# Nanobody substitutions against an HTH luxR-type domain-containing protein

Target, an HTH luxR-type domain-containing protein from the Chryseobacterium group: MQIDNLNQEVVRLKRLLNKDVFSEETLKDLVDSIQLNDTVFLEKFEVFFPGFFDKVQKISENPLTGSDLKMCAMLKLGFTAKQIAIYTNSSIKSVEGKIYRLRKKLNINTDEDSKAWFIVL

Starting nanobody, numbered sequentially along the chain: QVQLQESGGGLVQAGGSLRLSCAASGSISSLLLMGWYRQAPGKQRELVAHSLDNGYTNYADSVKGRFTISRDNAKNTVYLQMNSLKPEDTAVYYCNAVESYSYSSADRYWGQGTQVTVSS

The predicted pose of the binder on its target:
């Protein structure tokens, strides 16, 4: 990912989150951590969205893996499957498969936009 | 602890309607999710519908367009309006709830179930 793409994504995130307390540097640090191990990203994400992971885990009848929680977080941030594939160095098909299985675990309707479901959670 | 009590089940002719109710009582802080599952003889329990505290509703494909879930958060009560009932809807219907915050090891609760029988 090039520096211009990261800067554009930070601007998008500030608008989406509608939170003046988060600096561009803090948001860049969060996005950069996506490529680190799952624990680092999940810990940083919890600061931005306290209680989000607890909610998704409670909605799911089955345990969510760290990879599942990372996917939930990226969808909460409004990332497309293409963006997720870039950030995770994965194929778009692999990401789409993970999203499909995640929707089943969370009982998200086949007609429902997954990003909208996570954004309002 | 949270206790769930279903009501409204019974025998109905195919094409008919029933309305299920489930009231939550006990030590309740807030309920993240209330919903309905069903279990037919010899089958696994399956989700019918649920409602999150933010207003999101989800339905099984088999009931979409025929069933409507609603909830009254002030009364900690969830409803399932079942229209255009079919014999394959015959099952025990279970109320389900998940607390937003729980002091116990259990944060998901189940009712005792109410029988719905749809005759052909």

All structures and outcomes here were predicted computationally, and none was checked by experiment.

1. L52V/T57F came out ahead of the starting design in the prediction and became the parent. In CDR2, L52 had packed against target I59 and W117, whereas the smaller valine kept only W117. Position 57 just grazed target N109 with either side chain. Nearby, binder H50 gained a hydrogen bond to the target N107 backbone, and binder N54 gained one to the target W117 backbone while packing against V120. The loop may have settled more closely, though neither substitution can be credited alone.

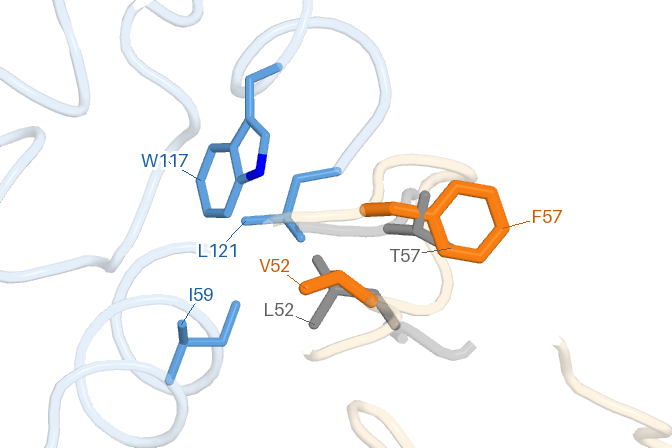
L52V/T57F, with old side chains in gray, new ones in orange, and target I59, W117 and L121 in blue. Dashes in these pictures mark polar contacts in a single prediction; only those that persist from model to model count as bonds in the text.

2. Y56F/Y101G/D107S also finished ahead and was carried forward. Without its hydroxyl, the ring at 56 still lay against target A116 and W117 but left V120. In CDR3, G101 only skimmed target D54 and K58, S107 packed against K58 as the aspartate had, and the backbone of binder S100 lost its hydrogen bond to that lysine. Phenylalanine plausibly suits the nonpolar patch, but these contacts do not clearly explain the gain.

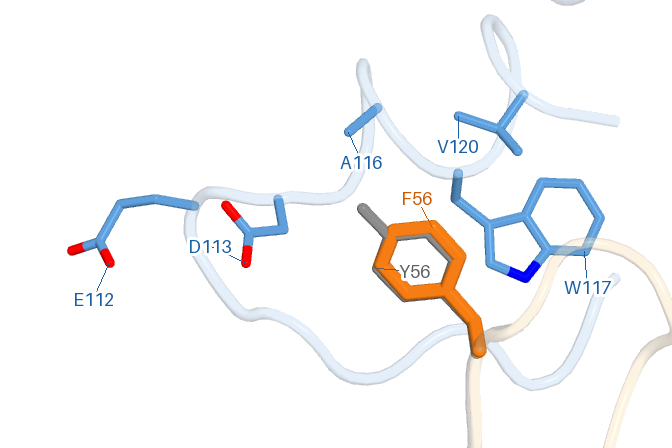
Y56F beside target A116, W117 and V120.

3. L32T/F56D fell far behind the parent. Binder L32 in CDR1 had packed against target K55 and I59, and F56 against target A116 and W117, but the variant could not be placed reliably. Both substitutions put smaller, polar groups at hydrophobic contacts, and burying a charge beside the tryptophan would probably be costly.

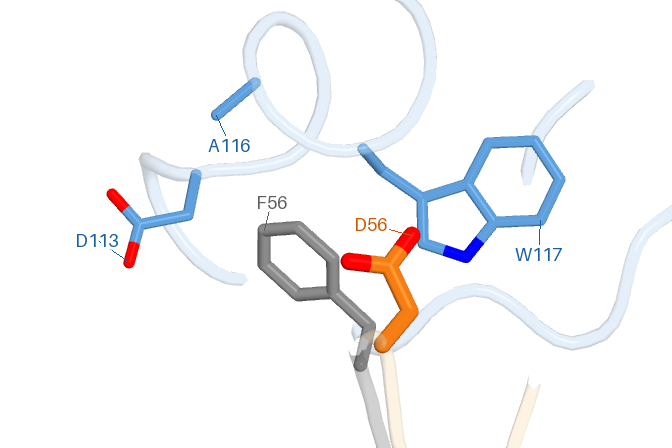
F56D laid onto the parent's pose, with target D113, A116 and W117.

4. L32M/F56L/S107Y came out far behind as well, with no dependable binding geometry. Positions 32 and 56 stayed hydrophobic, so side-chain shape may matter there. Alternatively, tyrosine may have been too bulky where serine had rested against target K58.

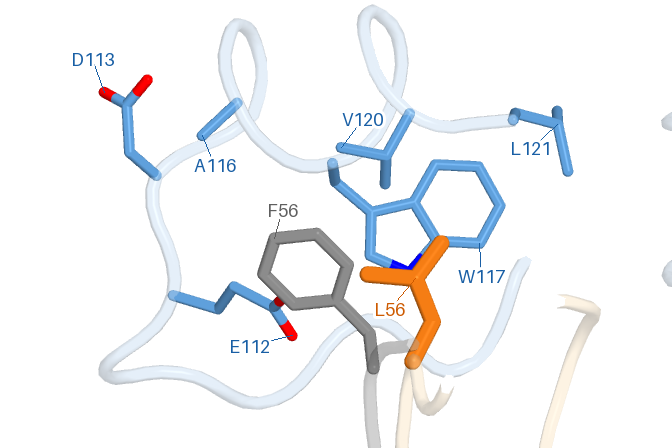
F56L among target A116, W117, V120 and L121.

5. N58S/S102T ran about level with the parent and was not kept. Serine at binder position 58 preserved the hydrogen bond to the target N107 backbone, but gave up asparagine's packing against target N107 and N109 and its hydrogen bond to N109. Meanwhile, position 102 went from a glancing contact with target K58 to a backbone hydrogen bond. The losses and the gain may have offset each other.

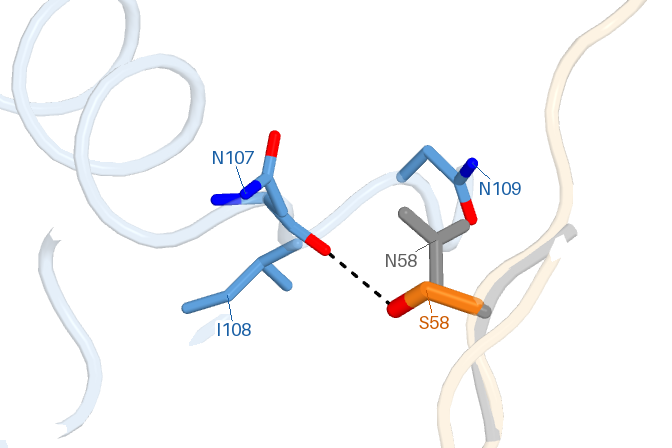
N58S next to target N107, I108 and N109.

6. With N54H/E99I/G101V, the prediction dropped far behind. Binder N54 had hydrogen-bonded to the target W117 backbone and packed against V120 and L121, while E99 and G101 had only brushed the target. The variant's placement was too uncertain to read contacts from. Histidine may have fitted poorly in asparagine's space, or the two β-branched residues may have altered CDR3.

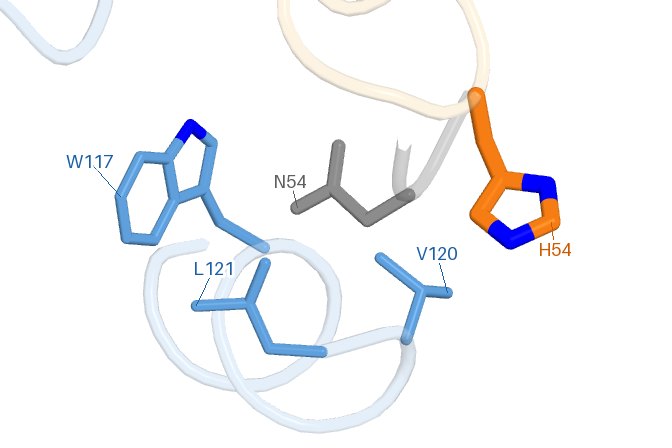
N54H with target W117, V120 and L121.

7. L32V/D53S came out behind. Valine still reached target K55 and I59, and position 53 lost only a marginal contact with target L121, so the contacts offer little explanation. The shorter valine may have filled the space less well, or binder D53 may have helped to shape CDR2.

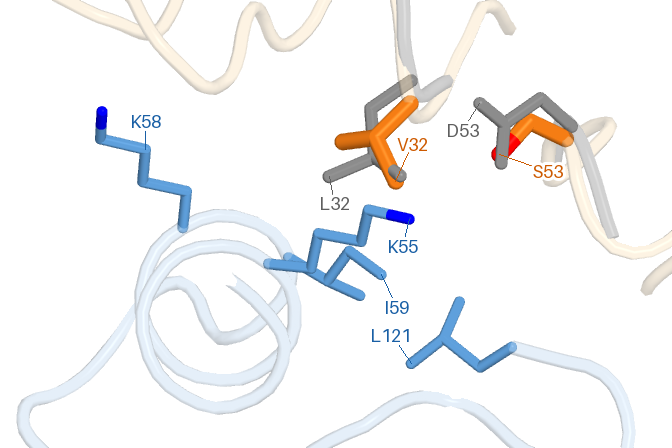
L32V/D53S near target K55, K58, I59 and L121.

8. N54G/V98Q trailed the parent by a wide margin, and no convincing complex emerged. Glycine removed the side chain that had met target W117, V120 and L121, while glutamine put a longer, polar group where valine had packed against target K58. Either change could have unsettled the interface.

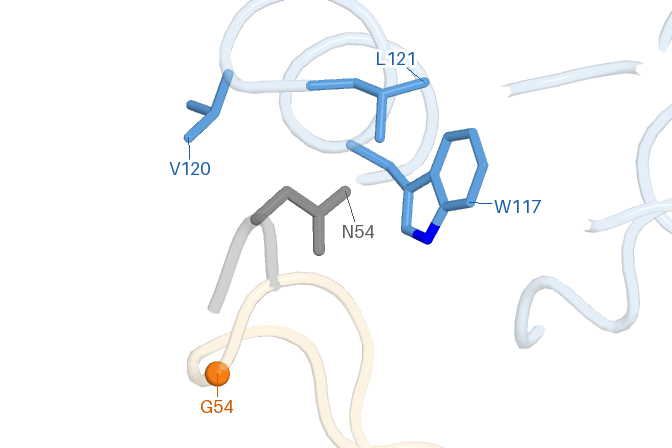
N54G laid onto the parent's pose, with target W117, V120 and L121.

9. N54D/R108K landed far behind and could not be positioned with confidence. In the parent, N54 hydrogen-bonded to the target backbone at W117, and R108 did so at K58 and I59. Both substitutions look conservative, yet either could disrupt bonds to backbone carbonyls: aspartate lacks asparagine's hydrogen-bond donor, and lysine lacks arginine's broad, planar array of donors.

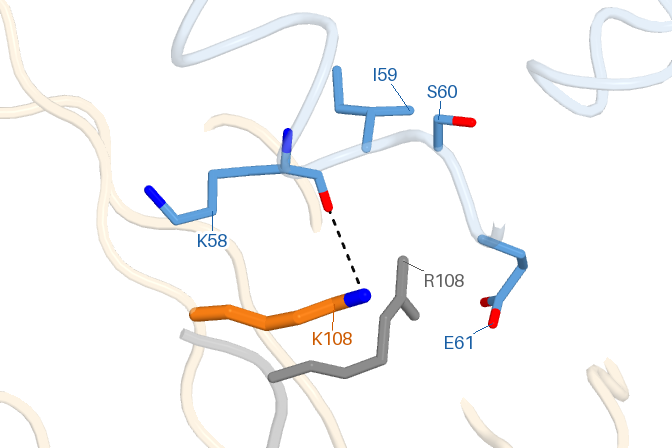
R108K beside target K58, I59, S60 and E61.

10. N58V/R108K likewise ended far behind, without a trustworthy pose. A valine side chain cannot form the hydrogen bonds that binder N58 had made to target N107 and N109. Lysine at 108 was shared with variant 9, which casts suspicion on it, although it was never tried alone.

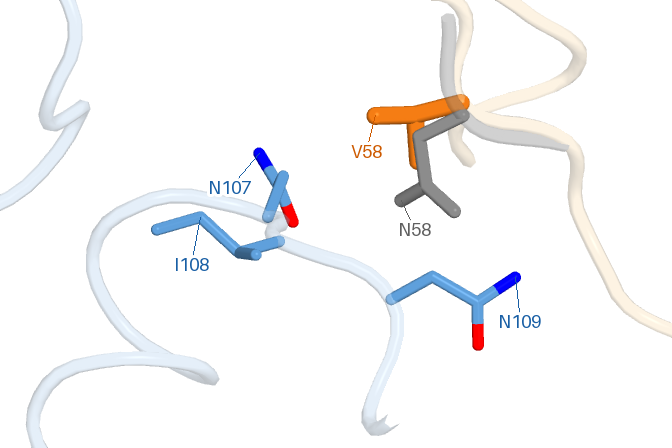
N58V laid onto the parent's pose, with target N107, I108 and N109.

11. N54T/R108I came out far behind in the prediction, and the nanobody was modelled at a different site. T54 hydrogen-bonded to the target V21 backbone and packed against V21, F22 and S23, while I108 lay against target E43, K44 and V47. The move probably reflects the loss of two anchors to the target backbone at the original site.

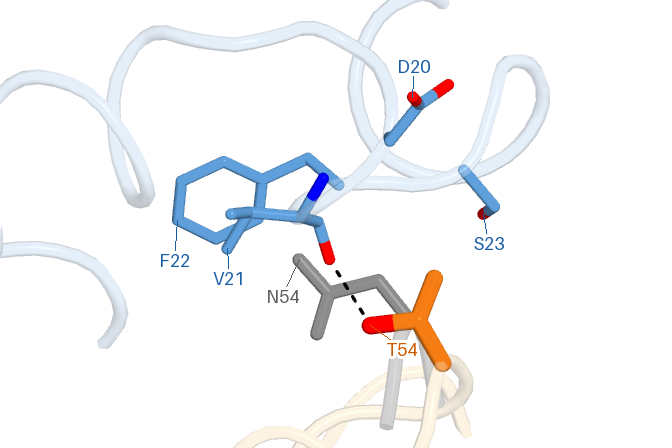
N54T with the parent laid onto the variant's pose, showing target V21, F22 and S23.

12. S100N/R108E put the design far behind, with its placement unresolved. Binder S100 had hardly touched target K58, so the charge reversal at 108 is the likelier cause. Glutamate cannot donate the hydrogen bonds that arginine had made to the target K58 and I59 backbone.

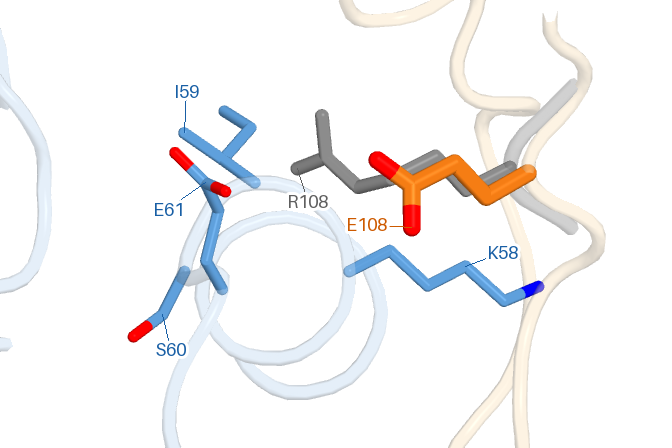
R108E laid onto the parent's pose, with target K58, I59, S60 and E61.

13. N58F/S107D came out ahead and became the new parent. Phenylalanine gave up asparagine's hydrogen bonds but still packed against target N107 and N109, perhaps covering that loop more broadly. Aspartate, restored at binder position 107, kept the packing against target K58 and added a salt bridge to it. The ring, the charge pair or both could account for the gain.

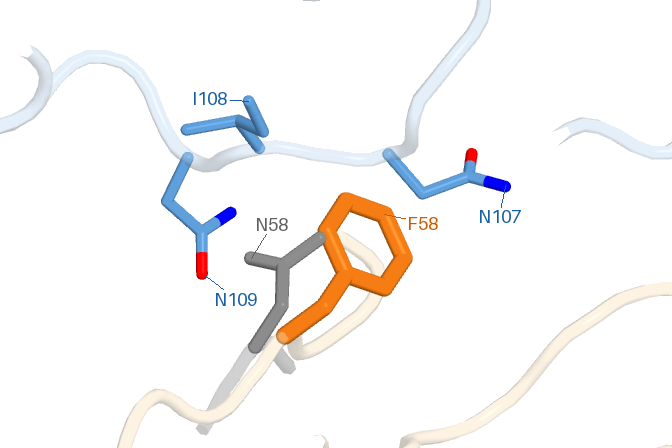
N58F alongside target N107, I108 and N109.

14. F56Y/F58N, which returned both positions to their starting residues, fell behind the new parent. Y56 added target V120 to its contacts with A116 and W117. Binder N58 recovered its hydrogen bond to the target N107 backbone but did not pack against target N109, and binder Y59 lost its backbone hydrogen bond to that residue. Looser contact with N109 may have outweighed the additions.

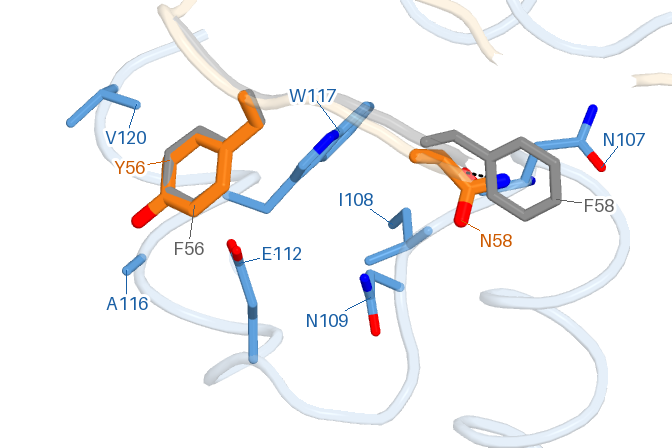
F56Y/F58N with target N107, N109, A116, W117 and V120.

15. V98D/R108Y finished far behind and gave no reliable complex. Aspartate might have paired with target K58, but it replaced a valine that probably rested on the nonpolar stem of that lysine. Tyrosine, for its part, was unlikely to reproduce arginine's hydrogen bonds to the target backbone.

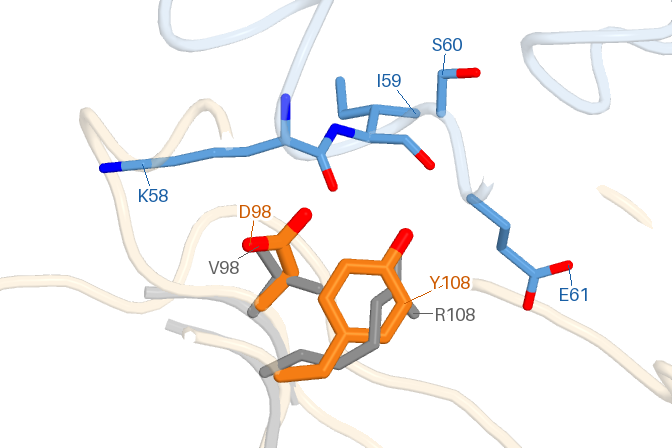
V98D/R108Y laid onto the parent's pose, with target K58, I59, S60 and E61.

16. F56L/S102T came out far behind. Leucine packed against target W117 and V120 but no longer A116. Binder N54 moved its hydrogen bond from the target W117 backbone to that of V120 and lost its packing against V120 and L121. New backbone hydrogen bonds, from binder T102 and E99 to target K58 and from binder F57 to target N109, did not compensate. Since S102T had appeared in the level variant 5, and F56L in the much poorer variant 4, loss of the ring is the likelier cause.

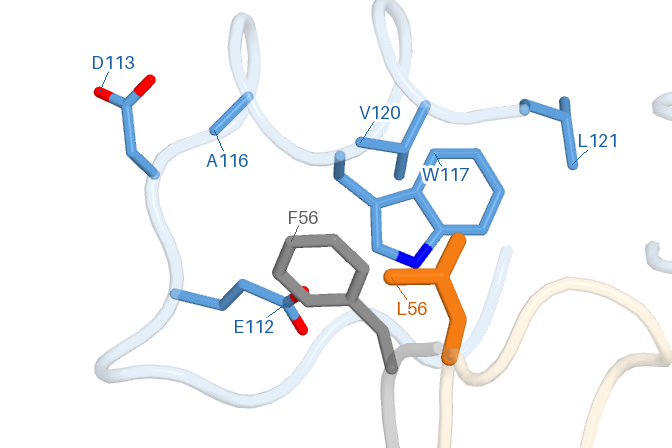
F56L near target A116, W117, V120 and L121.

The best design overall was variant 13, which carried L52V/Y56F/T57F/N58F/Y101G relative to the start. It came out far ahead of the starting nanobody in the prediction, and its interface was modelled with moderate confidence.

Final sequence: QVQLQESGGGLVQAGGSLRLSCAASGSISSLLLMGWYRQAPGKQRELVAHSVDNGFFFYADSVKGRFTISRDNAKNTVYLQMNSLKPEDTAVYYCNAVESGSYSSADRYWGQGTQVTVSS

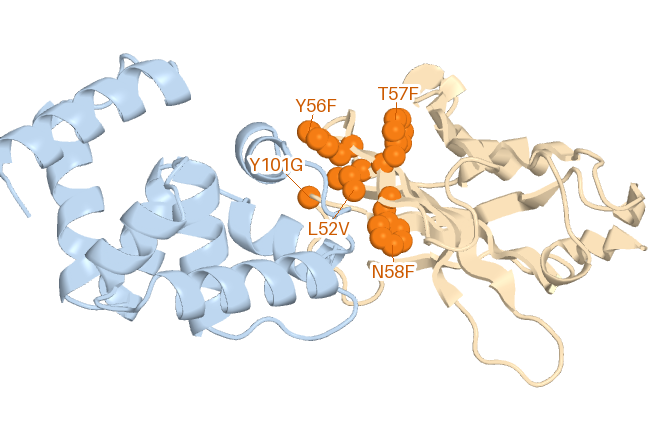
The whole final complex, with the target in pale blue, the binder in pale orange and side chains that differ from the start as orange spheres.

Against this target, the predictions favored a CDR2 that combined aromatic packing with a well-placed amide. Binder F56 covered target A116 and W117, binder F58 lay on target N107 and N109, and binder N54 hydrogen-bonded to the target W117 backbone. Around target K58 and I59, they favored hydrophobic side chains at binder positions 32 and 98, an arginine at 108 to reach the backbone, and, together with F58, an aspartate at 107 for a salt bridge. Binder L33, Y37 and L47 contacted target I59, E61 and N107, respectively, but were never varied.

The predictions argued against replacing binder N54, V98 or R108, against a non-aromatic residue at 56, and against the alternatives tried for L32. Because every variant combined substitutions, these preferences are inferences about positions that were never changed in isolation.